Student: The target is the HEPN domain-containing protein from Acidianus: MMLIRTSAEIYLEEADEFLNKGDLVDACEKYYKAARESIILLAYKYNIHGDNIEDIVTKLAEILGDNIISYWAGASLLYTARKELDAELIKMYRQDVVELVNLANEKFNS

The starting nanobody, numbered sequentially like the target, is: QVQLQESGGGLVQPGGSLRLSCAASGSISGISFNGWYRQVPGKERELVATISINGGTNFADSARGRFTISRGNAKNTVYLQMNNLKPEDTAVYYCWSFLAGGISSFTWGQGTQVTVSS

Predicted complex (target, then binder):
């Protein structure tokens, strides 16, 4: 069976490359892009519409569980504070982005 | 607009304990992440601990096993319990808060000095 790589997975890989090179601001921006793309893919899968991404996340949480809210909040932290973070904090909140990317990939290929 | 005020710093002997508090005021409704960084003068700030919106905690290697991080019931106060303090823990400790929402914000406190005298 051939699995289709999502755009979110590609952004996650690019973010990791930036993190490994020590380009922390660029890494955070790409982690956010991966998370945002994941939400868009999920919204498309579940035919969810909203005025903004936070509205979409709230609606997705009703279907997929409240953890999606916390994962999105972690991605938002990375973006908002991208000039303030060290690599260690970025790695800790990267896991929230990974959870979103994996969820989107799982649902997109199902 | 969240404002953060640290307290509880001071002078302590090696092996001692301190409990730092971080009080949040202003627009604090919403989903928040919290944590602590510290800074030795002339060095970059380094992570100490973070607590997620669901209560999960994480720690820098230098703090793991000695420090704990927690929130008060109203989620407007964050605590850092520091045990078995060492001279290398001497630093200014800053709390931070991330408030998620339509307009997300990341805020630092003004810092509290911790000095572990040899």
């Amino acid at each position: 069976m051939m699995l289709i790589r999502t755009s979110a997975e590609i952004y996650l890989e690019e973010a990791d490359e930036f993190l490994n090179k020590g380009d922390l601001v660029d890494a955070c921006e790409k982690y956010y892009k991966a998370a945002r793309e994941s939400i868009i893919l999920l919204a498309y899968k579940y035919n969810i519409h909203g005025d903004n991404i936070e509205d979409i996340v709230t609606k997705l949480a009703e279907i997929l569980g409240d953890n999606i809210i916390s994962y999105w909040a972690g991605a938002s932290l990375l973006y908002t504070a991208r000039k303030e973070l060290d690599a260690e904090l970025i790695k800790m909140y990267r896991q929230d982005v990974v959870e979103l990317v994996n969820l989107a990939n799982e649902k997109f290929n199902s | 607009q969240v404002q953060l005020q640290e307290s509880g710093g001071g002078l302590v002997q090696p092996g001692g304990s301190l409990r730092l508090s971080c009080a949040a005021s202003g627009s604090i409704s919403g989903i928040s992440f919290n944590g602590w960084y510290r800074q030795v003068p002339g060095k970059e700030r380094e992570l100490v601990a973070t607590i997620s919106i669901n209560g999960g905690t994480n720690f820098a290697d230098s703090a793991r096993g000695r420090f704990t991080i927690s929130r008060g019931n109203a989620k407007n106060t964050v605590y850092l319990q520091m045990n078995n303090l060492k001279p290398e823990d001497t630093a200014v400790y800053y709390c931070w808060s991330f408030l998620a929402g339509g307009i997300s914000s990341f805020t630092w406190g003004q810092g509290t000095q911790v000095t572990v005298s040899s």

Tutor: All structures and binding changes here are computed predictions, not laboratory measurements.

Student: What does Phe98→Leu do in the binder's CDR3?

Tutor: The mutant is predicted to bind much more weakly. Phe98 lies against the target's helical Ser76, Leu77 and Thr80, and with leucine no reliable complex emerges. The broad ring probably covers this surface better than a small branched chain.

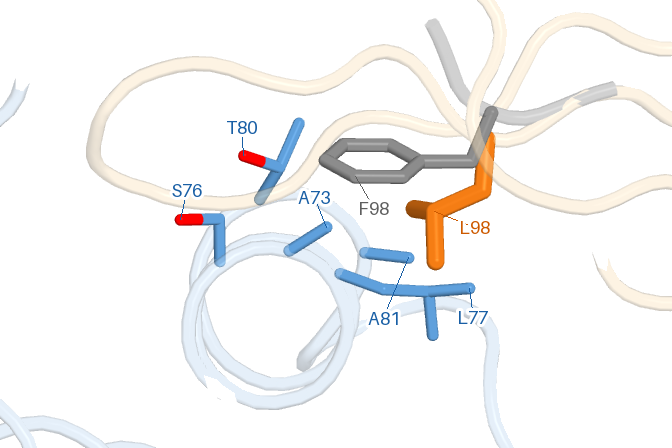
Phe98→Leu overlaid on the earlier pose near target Ser76, Leu77 and Thr80, with the old side chain gray, the new orange and target residues blue. Each close-up shows one of several predicted models, with close polar atoms joined by dashes; the text counts only contacts that most of the models share.

Student: And Thr50→Phe + Trp96→Tyr?

Tutor: Predicted binding is far weaker, with no dependable pose. Thr50 in CDR2 hydrogen-bonds to the target's Tyr93, while Trp96 in CDR3 covers its Leu77 and Leu89. Losing the threonine hydroxyl or shrinking the tryptophan ring could each be responsible.

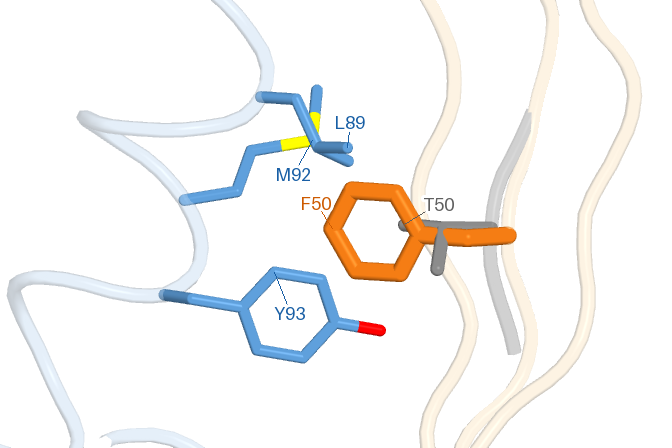
Thr50→Phe overlaid on the earlier pose near target Leu89, Met92 and Tyr93.

Student: What about Gly102→Arg + Ser105→Ala, both in CDR3?

Tutor: This mutant is predicted to bind more tightly and becomes the running best. Gly102 has no stable contact, whereas arginine brushes the target's Asn52 and Glu54, perhaps helped by the glutamate's opposite charge. Residue 105 grazes target Thr80 either way, and binder Ser104 now rests against that threonine. Neither replacement can claim the gain alone.

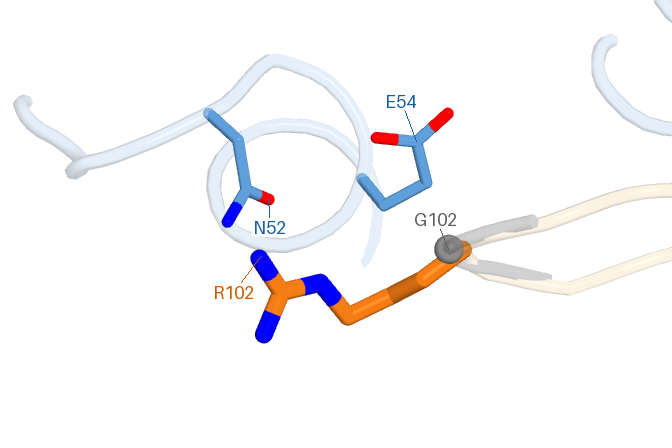
Gly102→Arg beside target Asn52 and Glu54.

Student: How does Ser32→Tyr fare in CDR1?

Tutor: Tighter binding is predicted, so it joins the running best. Serine makes no lasting contact, but tyrosine reaches the target's Ser70 and Ala73. Those small residues plausibly leave room for a ring against the helix, although binder Ala100 loses its close fit with Ala73.

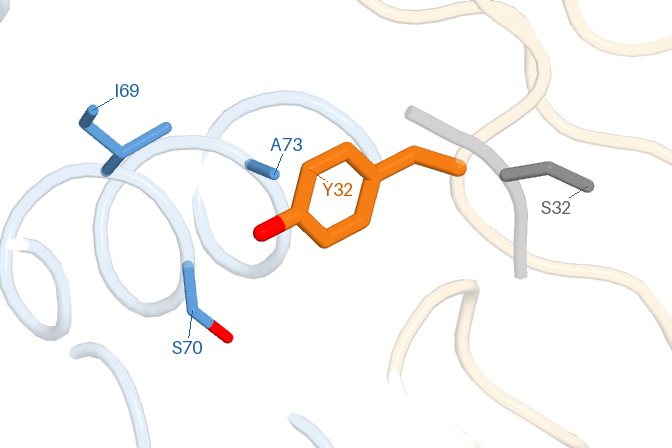
Ser32→Tyr beside target Ile69, Ser70 and Ala73.

Student: Suppose we make Tyr32→Asn + Thr50→Pro.

Tutor: That pair is expected to bind much more weakly. Asn32 gives up the ring's contacts, and Pro50 leans on target Met92, which threonine only skims along with Leu89 and Tyr93. The binder's framework Tyr37 and Leu47 each lose a hydrogen bond to target Asp86, so the disturbance spreads beyond the replacements.

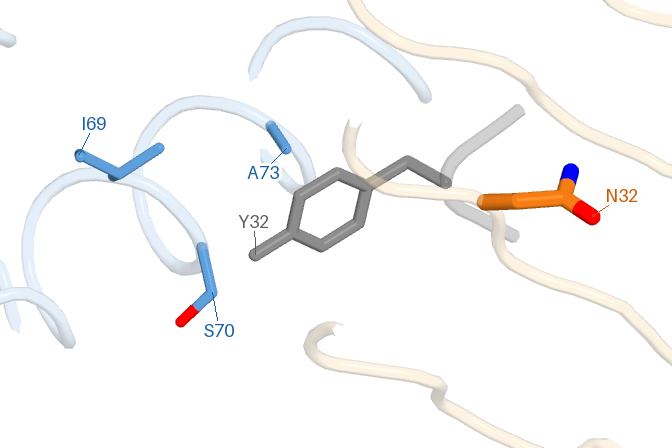
Tyr32→Asn beside target Ile69, Ser70 and Ala73.

Student: What happens with Phe33→Tyr in CDR1?

Tutor: It is predicted to bind far more weakly. Tyrosine keeps phenylalanine's contacts with target Ala73, Gly74, Leu77 and Tyr93, and even adds hydrogen bonds to the target's Asp96 and Ser70 backbone. The contacts don't explain the loss, though burying a hydroxyl may cost more than those bonds repay.

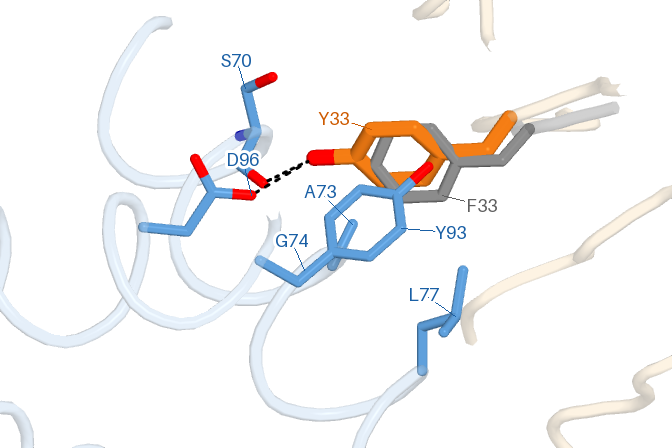
Phe33→Tyr among target Ser70, Ala73, Gly74, Leu77, Tyr93 and Asp96.

Student: And Ala105→Ile?

Tutor: Predicted binding is essentially unchanged, and the running best keeps alanine. Both side chains only graze the target's Thr80, so the extra hydrophobic bulk apparently finds little to bury.

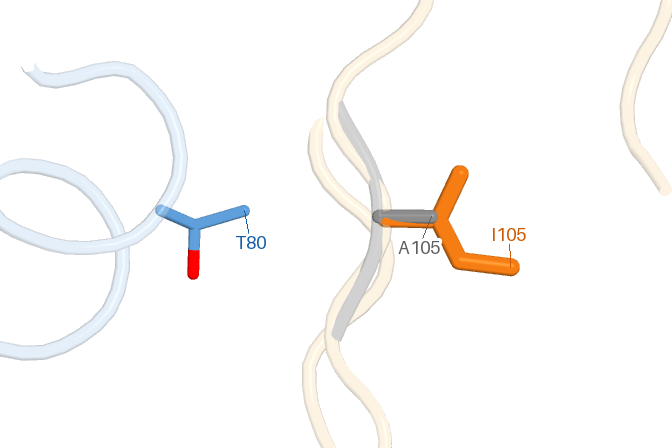
Ala105→Ile beside target Thr80.

Student: What comes of Ala105→Pro + Phe106→Arg?

Tutor: The mutant is modelled as binding much more weakly, and in a different pose. Phe106 in CDR3 nestles among the target's Leu77, Ala81 and Leu85; arginine instead forms a salt bridge with target Asp86. Residue 105 shifts its light contact from target Thr80 to Glu84. Lost hydrophobic burial, proline's backbone constraint or both may be at fault.

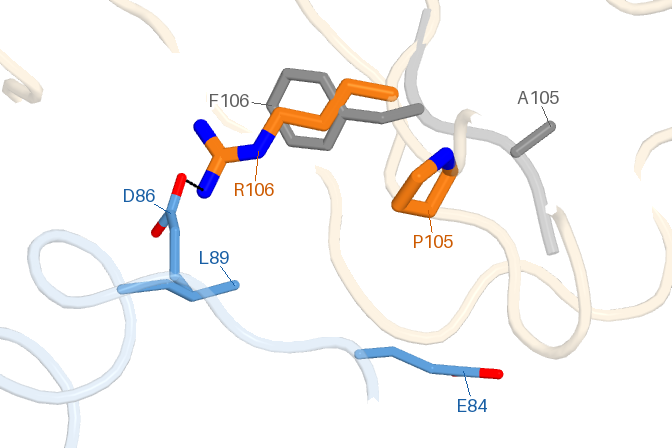
Ala105→Pro + Phe106→Arg near target Glu84, Asp86 and Leu89, with the old binder overlaid on the new pose.

Student: How about Phe33→Val + Phe106→Tyr?

Tutor: Far weaker binding is predicted, and the placement becomes uncertain. Both phenylalanines meet the target's Leu77. Valine probably leaves a gap, while tyrosine brings a polar group to a nonpolar patch, but their effects can't be separated.

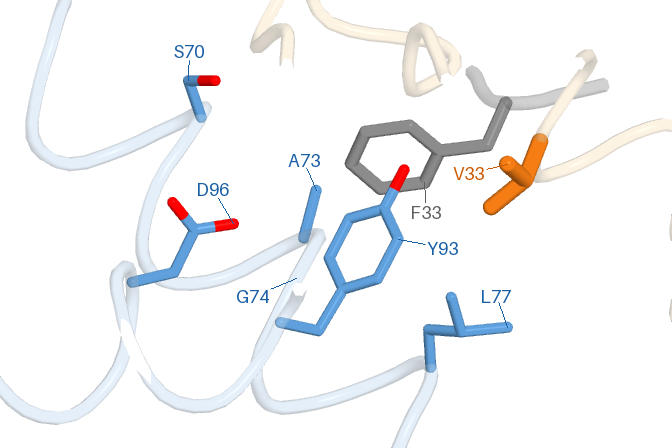
Phe33→Val near target Ala73, Gly74, Leu77 and Tyr93.

Student: What does Phe106→Leu do alone?

Tutor: It is predicted to bind much more weakly. Leucine only skims target Thr80 and Ala81, losing the ring's close fit against Leu77, Ala81 and Leu85. Being hydrophobic seems insufficient here without the right shape.

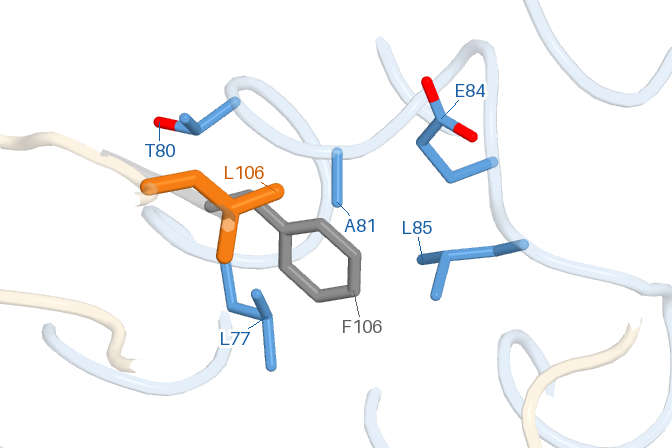
Phe106→Leu near target Leu77, Thr80, Ala81 and Leu85.

Student: And Arg102→Thr + Phe106→Trp?

Tutor: Again the prediction is much weaker binding, without a trustworthy complex. Threonine removes the long side chain that by now rests on target Asn52, and tryptophan may be too large for phenylalanine's niche. Either could matter.

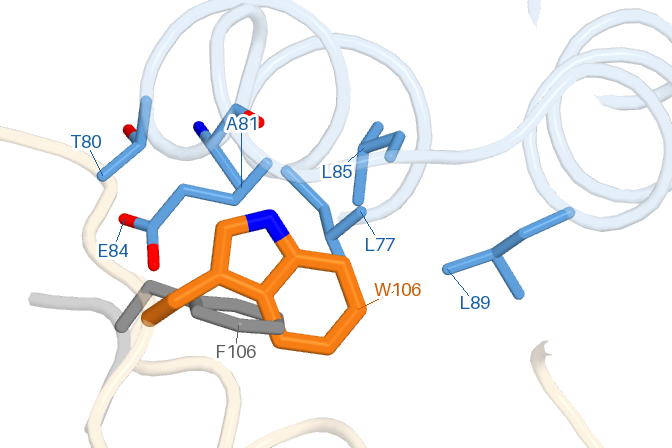
Phe106→Trp overlaid on the earlier pose near target Leu77, Ala81 and Leu85.

Student: What about Gly101→Leu in CDR3?

Tutor: This one is expected to bind more weakly. Glycine lightly meets target Glu54, whereas leucine settles against target Ile69 and the pose shifts. Binder Arg45 and Leu47 gain contacts around target Glu84 and Leu85, but binder Tyr37 loses its hold on target Asp86. The new contacts apparently don't compensate.

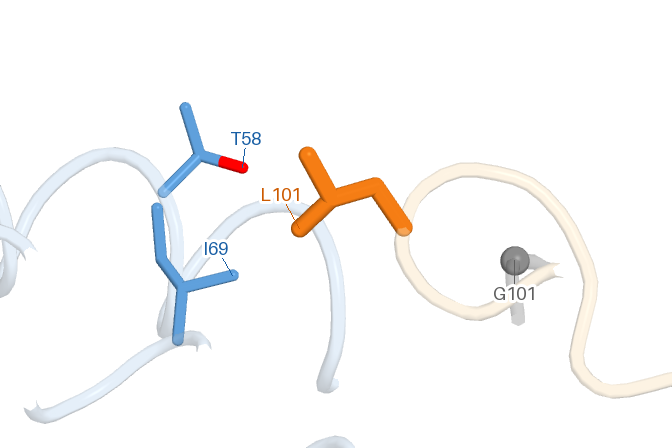
Gly101→Leu near target Thr58 and Ile69.

Student: Where does Thr57→Ala + Ser104→Pro leave us?

Tutor: With tighter predicted binding, so both enter the running best. Residue 57 in CDR2 has no stable contact before or after. Pro104 merely brushes target Ser76 and Thr80, where serine sits closely against Thr80, but binder Arg102 now lies against target Glu54. Proline may steady CDR3, though neither replacement is tested alone.

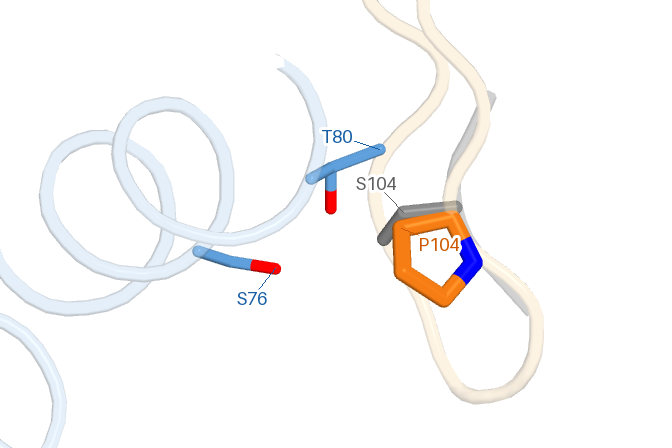
Ser104→Pro beside target Ser76 and Thr80.

Student: What does Phe98→His + Arg102→Leu give?

Tutor: The mutant is predicted to bind far more weakly. His98 retains the contacts with target Ser76, Leu77 and Thr80, but is more polar. Leu102 keeps target Asn52 and loses Glu54. Binder Tyr32 and Phe106 also slip from target Ser70 and Leu85, respectively, and new polar bonds elsewhere don't appear to offset all this.

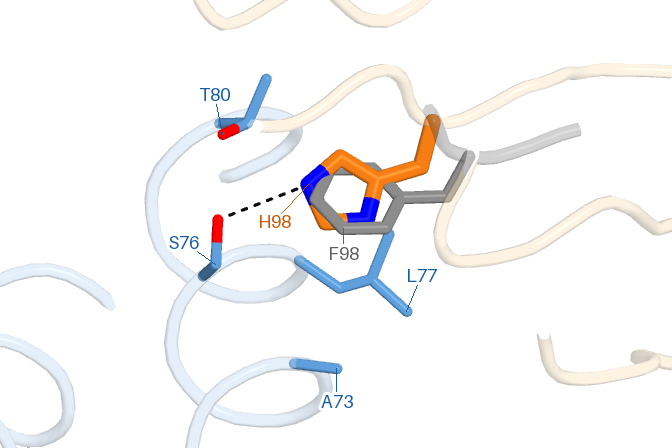
Phe98→His near target Ala73, Ser76, Leu77 and Thr80.

Student: And Ala105→Tyr?

Tutor: Much weaker binding is expected. Tyrosine loses even alanine's slight contact with target Thr80. Binder Arg45 gains a salt bridge to target Glu84, but binder Tyr37 loses both hydrogen bonds to target Asp86. Since isoleucine is tolerated here, the bigger ring may disturb how the loop sits.

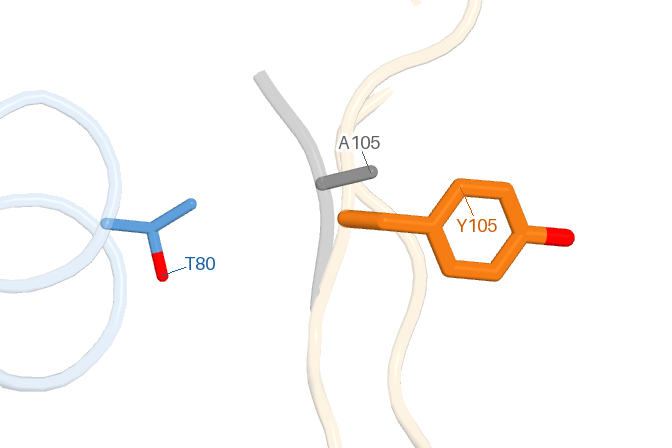
Ala105→Tyr near target Thr80.

Student: How does Ala100→Leu fare in CDR3?

Tutor: It is predicted to bind more tightly and is carried into the running best. Alanine only grazes the target's Ala73, while leucine fits against it, plausibly filling a nonpolar gap. Binder Thr50 also regains its hydrogen bond to target Tyr93, and binder Phe106 meets target Glu84.

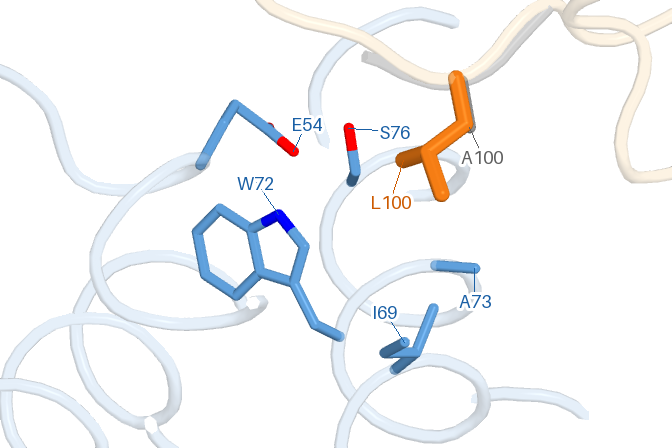
Ala100→Leu near target Ile69, Trp72, Ala73 and Ser76.

Student: What about Phe98→Arg + Pro104→Ala?

Tutor: Predicted binding is far weaker, and no convincing pose forms. Arginine puts a charge where the ring covers the uncharged target residues Ser76, Leu77 and Thr80, while alanine may loosen the loop beside them. The blame could lie with either.

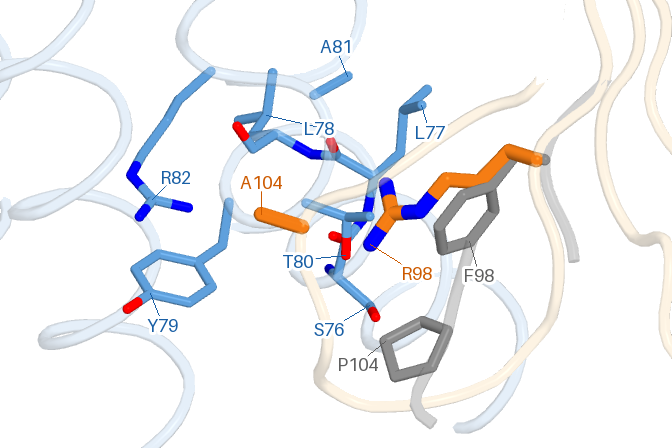
Phe98→Arg + Pro104→Ala overlaid on the earlier pose near target Ser76, Leu77 and Thr80.

Student: And Leu100→Arg?

Tutor: That mutant is modelled as binding much more weakly. Arginine trades the nonpolar contact with target Ala73 for a salt bridge to target Glu54. Meanwhile binder Tyr32 leaves target Ser70, and binder Tyr37 loses its hydrogen bonds to target Asp86. The charge pair seems a poor exchange.

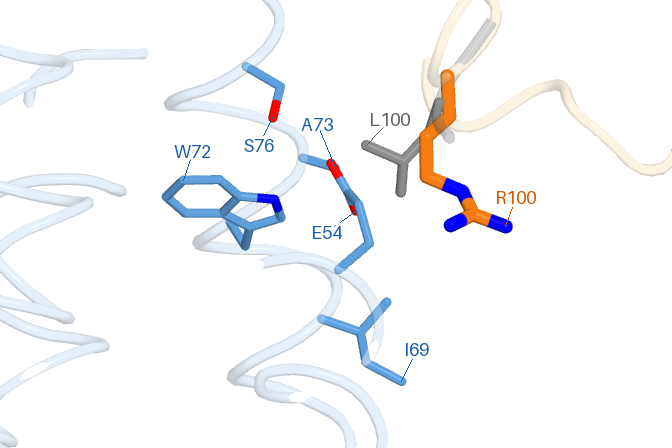
Leu100→Arg near target Glu54, Trp72 and Ala73.

Student: Which design comes out best overall?

Tutor: The one carrying Ser32→Tyr + Thr57→Ala + Ala100→Leu + Gly102→Arg + Ser104→Pro + Ser105→Ala. It is predicted to bind much more tightly than the start, with a confidently modelled interface: QVQLQESGGGLVQPGGSLRLSCAASGSISGIYFNGWYRQVPGKERELVATISINGGANFADSARGRFTISRGNAKNTVYLQMNNLKPEDTAVYYCWSFLLGRIPAFTWGQGTQVTVSS

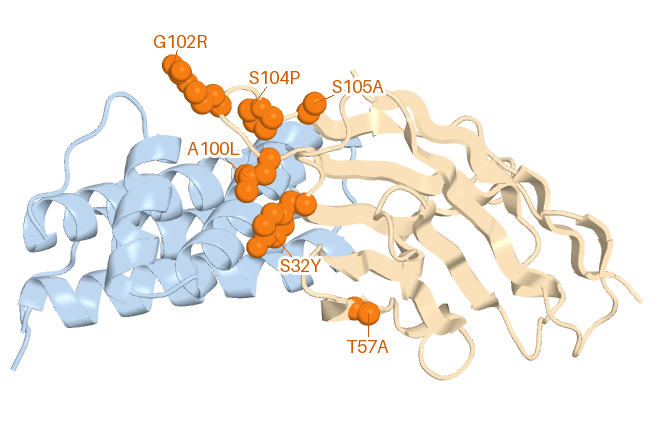
The whole final complex, with the target pale blue, the binder pale orange and side chains that differ from the start as orange spheres.

Student: So what does this target want from a binder?

Tutor: The predictions favor an aromatic core around the target's Leu77, made of binder Phe33, Trp96, Phe98 and Phe106. Even conservative replacements of those phenylalanines fare badly, although Trp96 is never changed alone. Beside the core, they favor tyrosine at binder position 32, against target Ile69, Ser70 and Ala73, and leucine at 100, against Ala73.

Polar contacts complete the modelled interface: binder Tyr37 and the Leu47 backbone hydrogen-bond to target Asp86, binder Thr50 to target Tyr93, and binder Trp108 to target Glu84. Arg102 and Pro104 in CDR3 look useful, but each arrives with another replacement.

The predictions argue against a hydroxyl on the binder's ring at 33, leucine at 98, 101 or 106, arginine at 100 and tyrosine at 105. They also discourage gaining a salt bridge or hydrogen bond at the expense of nonpolar fit or the hold on target Asp86.